# Fitting a nanobody to a DUF2489 protein

The nanobody in this tutorial covers a mostly helical surface, edged by loops, on a DUF2489 domain-containing protein from Gammaproteobacteria. The patch mixes aromatic rings with acidic and other polar side chains.

Target sequence: MATSKLPKEYAQVAAVAEQMLSGQIHYLDGALQLSRLRHAVGAYENDPDFFPFIGINHEIDNLPIPGGFEYADQTLRNQYESEINASVEWAKAHSLHQCQALAERFG

Starting nanobody: EVQLQASGGGLVQAGGSLRLSCAASGSNFMVSSMAWYRQSPGKERELVAKSTMFGPTYADSVKGRFTISNDAAKNTVDLQMNSLKPEDTAVYYCNAKVYVMLDDGIAKIDVWGQGTQVTVSS

Predicted structure:
Amino acid sequence: MATSKLPKEYAQVAAVAEQMLSGQIHYLDGALQLSRLRHAVGAYENDPDFFPFIGINHEIDNLPIPGGFEYADQTLRNQYESEINASVEWAKAHSLHQCQALAERFG
Amino acid sequence: EVQLQASGGGLVQAGGSLRLSCAASGSNFMVSSMAWYRQSPGKERELVAKSTMFGPTYADSVKGRFTISNDAAKNTVDLQMNSLKPEDTAVYYCNAKVYVMLDDGIAKIDVWGQGTQVTVSS
């Protein structure tokens, strides 16, 4: 019996990408999620639609937030709002097209 | 493979202006930052200007005279050089820090363009 594709994981990629585009989730949180989800949909490390999110995941470490962006509560995120907003604009400039492509490809 | 193509050097009189341009090209890479360095005869290569996700930074010797600007979507960076002085004479190098995917994972590497000569006559 051949295994079927996993439509739940496809829908999860599309949902995250769509929520990033609409602003329902923070763009950097979405980028971290998309970077991790690539394995669940069988995308390999050189997949051009996922690659910018892998790069963004690494660049988030440059934010000067104690304990890192991912685990920062809202108080810390407000304290570093200027740096986070600059990182979001930079991240979008490098990945927004790919974010749209993922929403279409897996939606 | 990622390559940088720089242009715009030349000879100019003191007080004049030049604009340098640099573009990164290749497959499956992401630019982290782009920068301009310069090296004058008998001196070490020095950072002139850098464009990162936090905006531009400049060497003190060029602050107020040079402006770095980037188009992150096109992977380009320009350096507008105004009020040029003979001390600005140097070979100017474009640099990019880029993410590339290797067989066993992502790597962040430096890529360098060919130098372009800027000569400022008095």
């Amino acid at each position: 019996m051949a295994t079927s594709k996993l439509p739940k994981e496809y829908a999860q990629v599309a949902a995250v990408a769509e929520q990033m585009l609409s602003g329902q989730i923070h763009y950097l949180d979405g980028a971290l999620q998309l970077s991790r989800l690539r394995h669940a949909v069988g995308a390999y490390e050189n997949d051009p639609d996922f690659f910018p999110f892998i790069g963004i995941n690494h660049e988030i470490d440059n934010l000067p937030i104690p304990g890192g962006f991912e685990y920062a509560d809202q108080t810390l995120r407000n304290q570093y709002e200027s740096e986070i907003n600059a990182s979001v604009e930079w991240a979008k400039a490098h990945s927004l097209h790919q974010c749209q492509a993922l929403a279409e490809r897996f939606g | 493979e990622v390559q940088l193509q720089a242009s715009g050097g030349g000879l100019v009189q003191a007080g004049g202006s030049l604009r340098l341009s640099c573009a990164a090209s290749g497959s499956n890479f992401m630019v982290s930052s782009m920068a301009w360095y310069r090296q004058s005869p008998g001196k070490e290569r020095e950072l002139v200007a850098k464009s990162t996700m936090f905006g531009p930074t400049y060497a003190d010797s060029v602050k107020g005279r040079f402006t770095i600007s980037n188009d992150a979507a096109k992977n380009t960076v320009d350096l507008q050089m105004n009020s040029l002085k003979p001390e600005d004479t140097a070979v100017y190098y474009c640099n990019a820090k880029v993410y590339v995917m290797l067989d066993d994972g992502i790597a962040k590497i430096d890529v360098w363009g060919q130098g372009t000569q800027v000569t400022v006559s008095s």

All structures and effects here are computed predictions, and none has been confirmed by experiment. Numbering runs sequentially along each chain, without an antibody scheme. Each trial makes substitutions in the template, the best nanobody so far, which at first is the starting design.

## The central helix and its flanks

Trial 1 combines Y99->G and D103->Y in CDR3. Binder Y99 lies against target F51, G55, H58 and E59, hydrogen bonding to E59, while binder D103 has no steady contact. How does this variant stack up against the template on binding?

Prediction: Behind it. Y103 reaches target Y44 and E45 and forms backbone hydrogen bonds with N46, but G99 only grazes target F51. The new loop contacts apparently cannot make up for a ring lying across the helix.

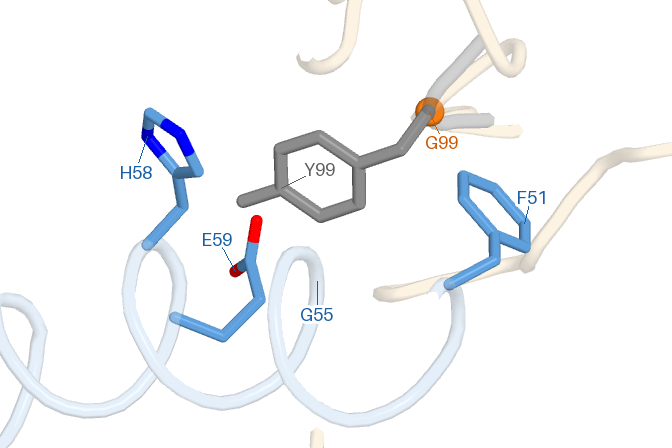
Y99->G beside target F51, G55, H58 and E59, with the old side chain gray, the new one orange and target residues blue. Each close-up shows one of several predicted models, with close polar atoms joined by dashes; the text counts only contacts that most of the models share.

Trial 2 makes S32->K in CDR1 and L102->F in CDR3. Binder S32 hydrogen bonds to target E59, and binder L102 has no lasting partner. Does the pair strengthen or weaken the complex?

Prediction: Weakens it greatly. K32 forms a salt bridge with target E59, and F102 stays unengaged. Binder F54 loses target L63 and binder Y99 loses target F51, suggesting that the long lysine unsettles nearby packing.

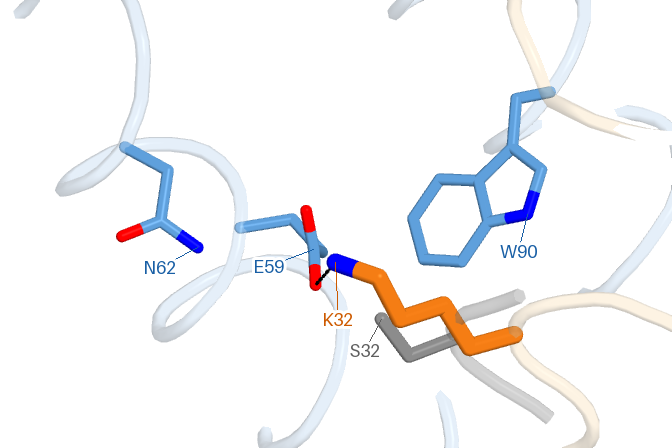
S32->K with target E59, N62 and W90.

Trial 3 pairs Y99->G, removing the ring from the target helix, with L102->N at a position without steady contact. What happens to binding?

Prediction: It likely goes far down. G99 again only brushes target F51, and N102 finds no partner. Since trial 1 shares the glycine, the missing ring or a floppier CDR3 is the probable cause.

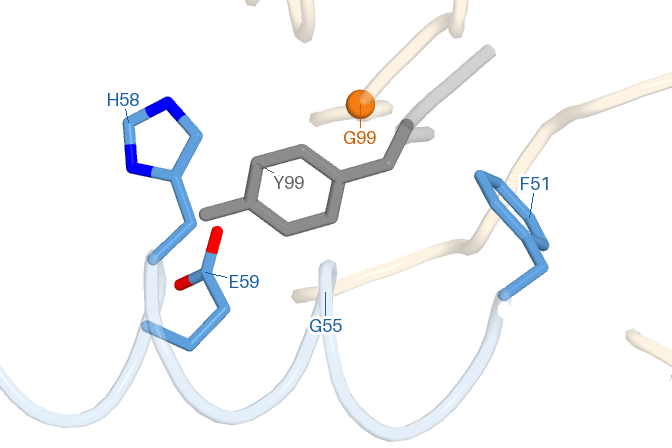
Y99->G with target F51, G55, H58 and E59.

Trial 4 makes V31->F in CDR1 and M101->V in CDR3. Binder V31 skims target W90 and H94, while binder M101 rests against target E45, N46 and F51. Is binding tighter or looser?

Prediction: Neither, really, so the template stays. F31 settles against target H94 as binder A72 loses it. V101 keeps methionine's partners, so a shorter hydrophobic side chain seems adequate there.

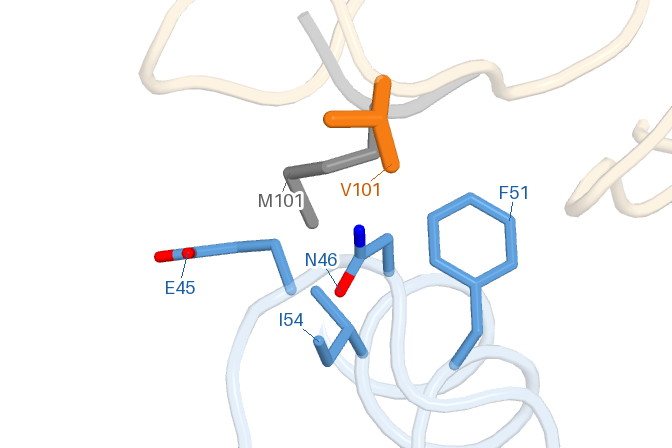
M101->V with target E45, N46, F51 and I54.

Trial 5 makes M30->N in CDR1 and M53->D in CDR2. Binder M30 nestles among target P52, G55, I56, W90 and H94, and binder M53 meets target S87 and W90. Does the variant retain, exceed or fall short of the template's binding?

Prediction: Falls far short of it. The nanobody cannot be placed reliably, so its new contacts are unknown. Burying an amide and a carboxylate near target W90 would plausibly be costly, though their effects cannot be separated.

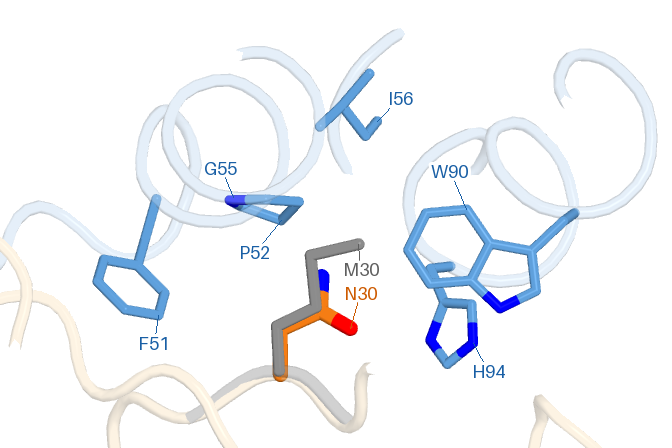
M30->N, laid onto the template's pose, with target F51, P52, G55, I56, W90 and H94.

Trial 6 combines Y99->F and M101->I. The tyrosine lies on the helix and hydrogen bonds to target E59, and the methionine touches target E45, N46 and F51. How does binding compare with the template's?

Prediction: Roughly level, and the template is kept. F99 gives up the hydrogen bond and target F51 but still covers G55, H58 and E59. I101 keeps methionine's contacts. At binder position 99, the ring appears to matter more than the hydroxyl.

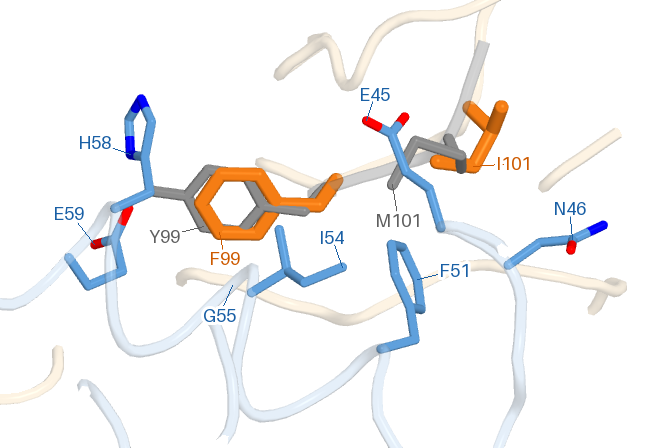
Y99->F and M101->I with target E45, N46, F51, I54, G55, H58 and E59.

Trial 7 makes F54->W in CDR2 and Y99->P. Binder F54 touches target L63 and E83, while binder Y99 spans the central helix. Do these substitutions strengthen or weaken the complex?

Prediction: They weaken it sharply. W54 adds target N62 and P64, but P99 scarcely reaches target F51. Losing the tyrosine ring probably dominates, leaving the tryptophan's own effect unclear.

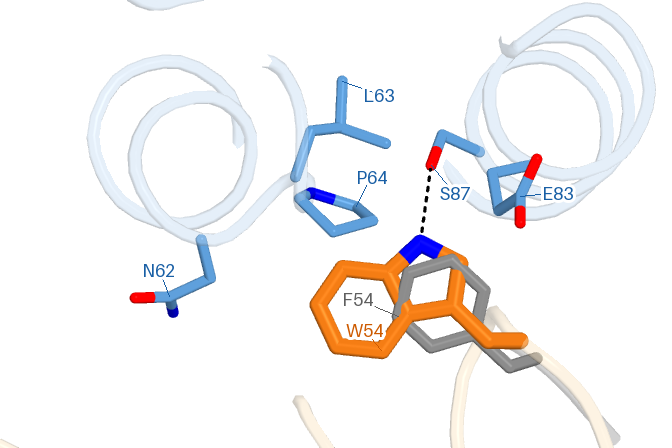
F54->W with target N62, L63, P64, E83 and S87.

Trial 8 makes N28->M in CDR1 and Y99->E. Binder N28 touches target N46 and hydrogen bonds to its backbone, and binder Y99 bonds to target E59. What becomes of binding?

Prediction: It likely drops steeply. The pose shifts, with E99 forming a salt bridge to target R38 and a hydrogen bond to H58. M28 has no steady contact. An acid may be repelled by target E59, besides lacking the ring's broad surface.

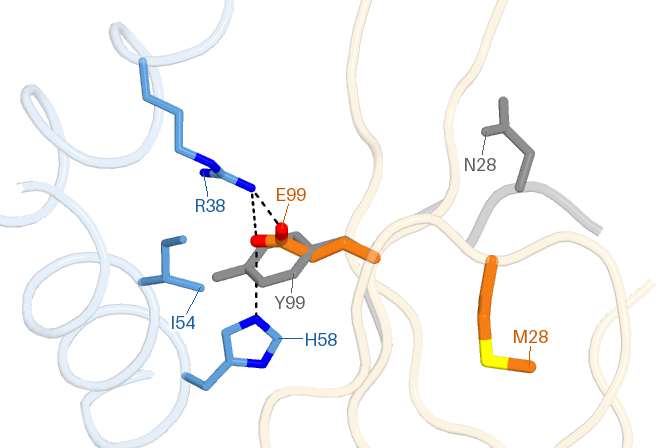
Y99->E and N28->M, with the old binder laid onto the new pose, near target R38, I54 and H58.

Trial 9 combines N28->S and S32->K, replacing the residues that hydrogen bond to target N46 and E59, respectively. Tighter or looser binding?

Prediction: Looser. S28 disengages, and K32 makes a salt bridge to target E59 while binder K108 loses its own. Binder Y99 also loses target F51 and G55. The lysine seems merely to trade one ion pair for another while disturbing the ring.

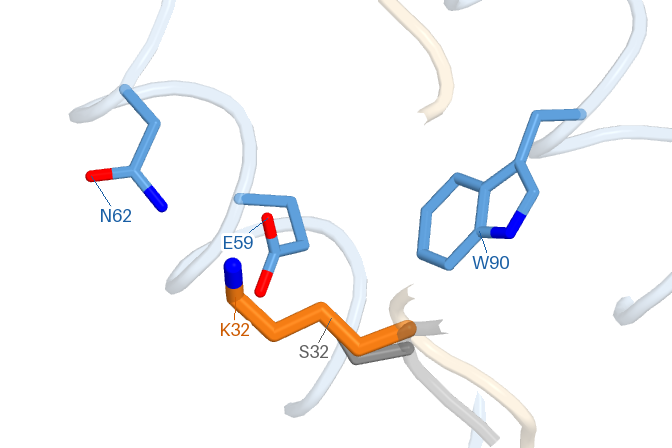
S32->K beside target E59, N62 and W90.

## The rim and the patches around target F51 and E59

Trial 10 makes G55->R in the binder's CDR2 and L102->Y in CDR3. Neither original residue touches the target steadily. Does the variant retain, exceed or fall short of the template's binding?

Prediction: Exceeds it, and both substitutions enter the template. Neither new side chain has a steady partner. Binder M30 gains target F51 and binder M101 gains target P48, while binder N28 and I106 lose target N46 and H58, respectively. These contacts do not clearly explain the gain.

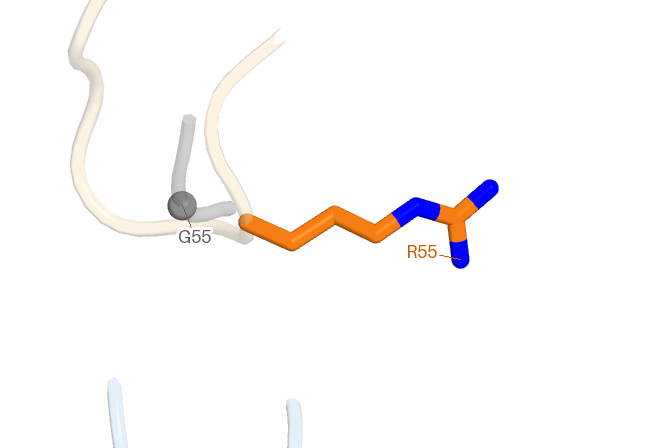
Binder G55->R, with the old binder laid onto the new pose and no target residue close enough to draw.

Trial 11 makes K97->Y and M101->A in CDR3. Binder K97 has no regular contact, while M101 now touches target N46, P48 and F51. How does the variant stack up against the new template?

Prediction: Behind it. Y97 stays unengaged, and A101 keeps target N46 and F51 but loses P48. Alanine may offer too little hydrophobic surface where valine and isoleucine seem sufficient, although Y97 could contribute.

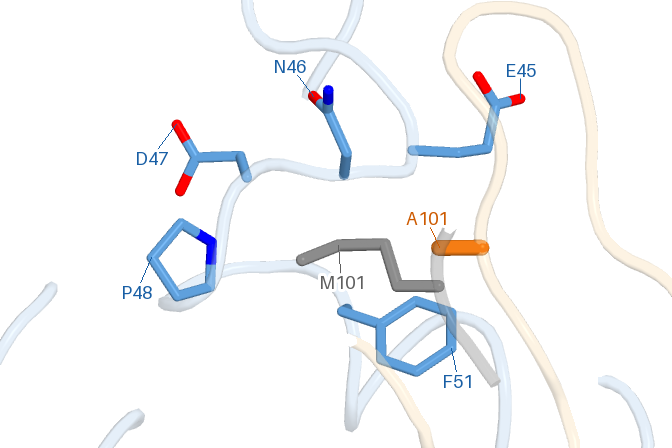
M101->A with target E45, N46, D47, P48 and F51.

Trial 12 pairs S32->H with I106->Y in CDR3. The serine hydrogen bonds to target E59, and the isoleucine leans on target F51 and I54. Is the complex strengthened or weakened?

Prediction: Greatly weakened. Both new residues keep those partners, and H32 also presses against target E59. However, binder M30 and Y99 both lose target F51. Extra bulk at either position may push them out of place.

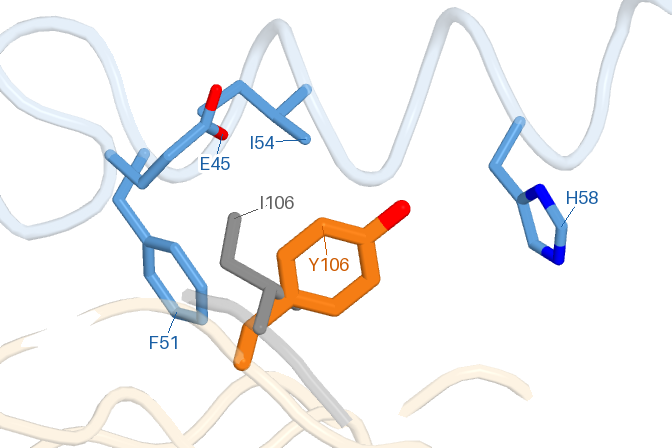
I106->Y with target E45, F51, I54 and H58.

Trial 13 makes F29->M and S32->R in CDR1. Binder F29 only grazes target F51, and binder S32 bonds to target E59. What happens to binding?

Prediction: It likely goes down. M29 remains peripheral. R32 forms a salt bridge with target E59, but binder K108 loses its bridge and binder F54 loses target L63. As with lysine, crowding seems to outweigh the complementary charge.

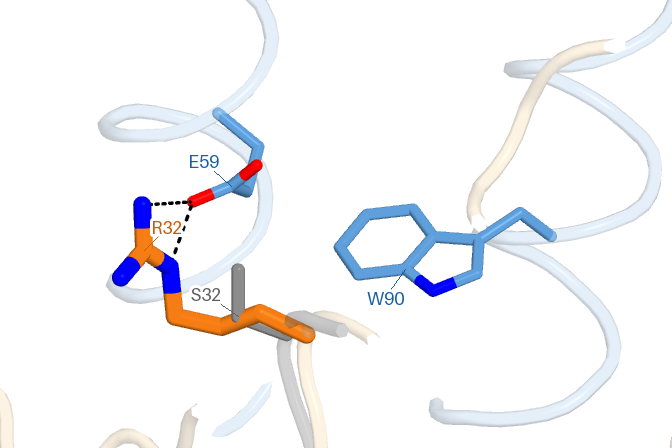
S32->R with target E59 and W90.

## The target's W90 helix and the bordering loops

Trial 14 makes M53->P in CDR2 and A107->P in CDR3. In this template the methionine touches target E59, S87 and W90, while the alanine has no steady contact. Tighter or looser binding?

Prediction: Tighter, and both prolines join the template. P53 stays against target E59 and W90, and its backbone hydrogen bonds to that of S87. Binder V31 gains a backbone hydrogen bond to target W90, and binder S32 nestles against target E59. P107 finds no partner. Proline restricts backbone motion, so either substitution might hold its loop in a suitable shape.

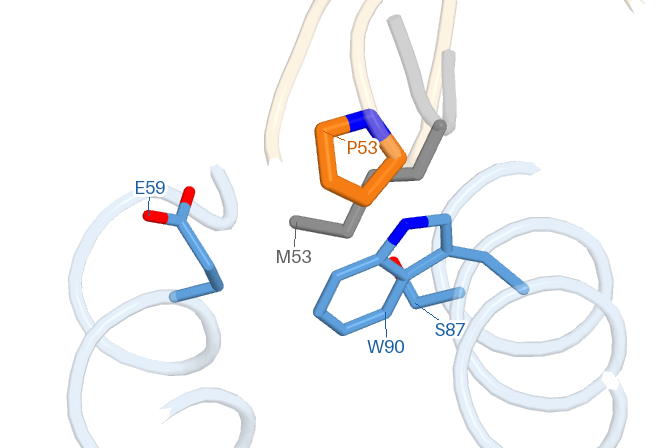
M53->P with target E59, S87 and W90.

Trial 15 combines M101->A and D103->P. The methionine touches target N46, P48 and F51, and the aspartate has a backbone hydrogen bond to N46. Does binding match, exceed or fall short of the template's?

Prediction: Falls short of it. A101 loses target P48, and P103 only brushes target N46. The echo of trial 11 points toward the alanine, though this pair alone cannot clear the proline.

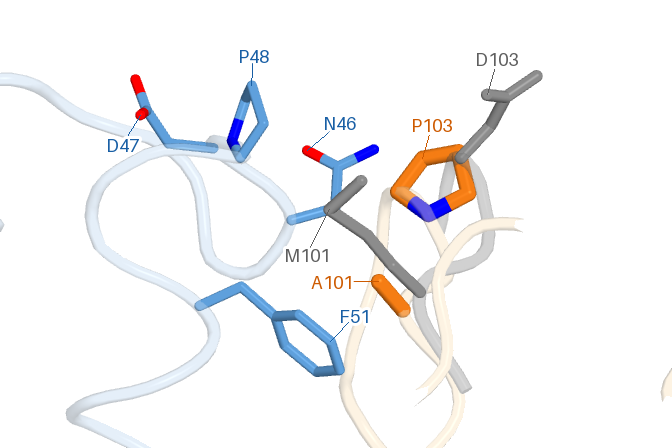
M101->A and D103->P with target N46, D47, P48 and F51.

Trial 16 makes V31->Y and P53->K. The valine has a backbone hydrogen bond to target W90, and the proline meets target E59, S87 and W90. Where does binding stand against the template?

Prediction: Far behind it. Y31 lies against target W90 and H94, and K53 forms a salt bridge with target E59. Yet the backbone bond to target S87 disappears, and binder S32, F54 and Y99 each lose some packing. The larger side chains may wedge apart a close fit.

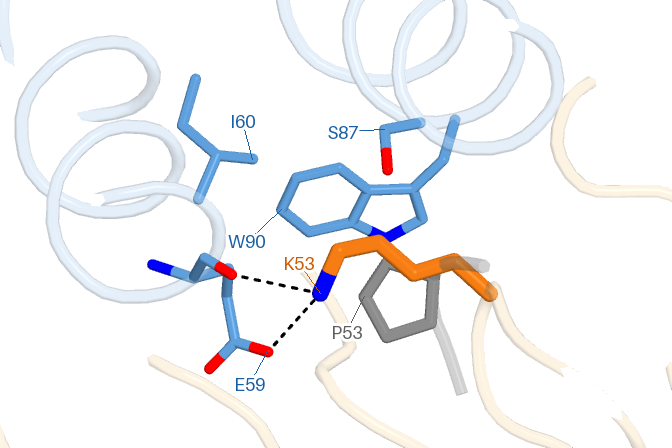
P53->K with target E59, I60, S87 and W90.

Trial 17 pairs P56->T in CDR2 with D103->P. Binder P56 has no lasting contact, and D103 makes a backbone hydrogen bond to target N46. Does the pair strengthen or weaken the complex?

Prediction: Strengthens it, and both substitutions are carried forward. T56 has no steady partner and P103 merely skims target N46, so contacts do not explain the gain. Since this proline can be accommodated, the alanine becomes the likelier liability in trial 15.

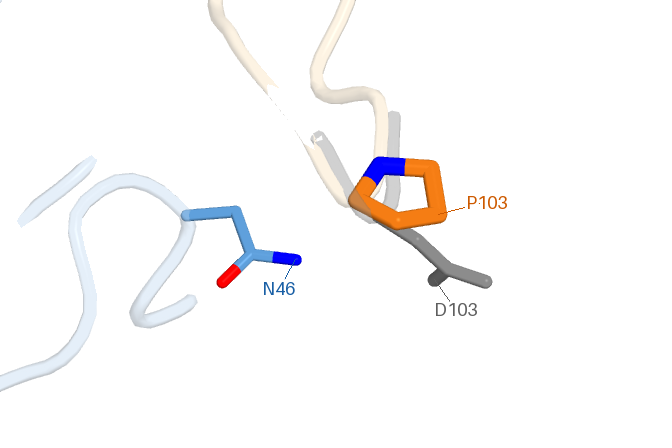
D103->P with target N46.

Trial 18 makes S32->T and F54->N. The serine sits against target E59, and the phenylalanine now covers target N62, L63, P64 and E83. What happens to binding?

Prediction: It likely goes down. T32 touches target E59 and W90, but N54 keeps only target E83, and binder Y99 loses target H58. Removing the ring from the nonpolar target L63 and P64 is a plausible cause, though threonine's added bulk may also count.

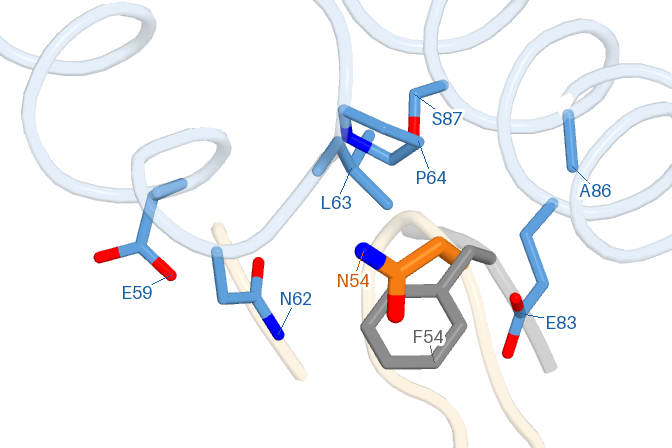
F54->N with target E59, N62, L63, P64, E83, A86 and S87.

## The whole interface

The best design comes from trial 17 and carries M53->P, G55->R, P56->T, L102->Y, D103->P and A107->P. It is predicted to bind far better than the start, with a confidently modelled interface.

Final nanobody: EVQLQASGGGLVQAGGSLRLSCAASGSNFMVSSMAWYRQSPGKERELVAKSTPFRTTYADSVKGRFTISNDAAKNTVDLQMNSLKPEDTAVYYCNAKVYVMYPDGIPKIDVWGQGTQVTVSS

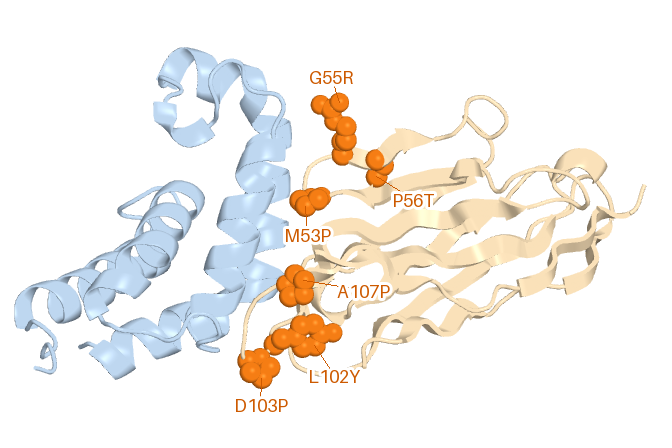
The final complex, with the target pale blue, the binder pale orange and side chains that differ from the start as orange spheres.

The predictions favor an aromatic ring at binder 99 across the target's central helix, and another at binder 54 against target L63 and P64. They favor keeping binder M30 among target F51, W90 and H94, with medium-sized hydrophobic side chains at binder 101 and 106 beside target F51. Target E59 appears best served by a small serine at binder 32 and a salt bridge from binder K108. Binder V31 and P53 supply backbone hydrogen bonds to the target's W90 helix.

The predicted gains come in pairs, mostly at loop positions with little direct contact, so no single substitution earns the credit. The predictions argue against enlarging binder 32, removing the ring at 99, shrinking 101 to alanine, or putting polar side chains at 30, 53 or 54. Above all, they favor preserving close packing over adding a salt bridge that disturbs it.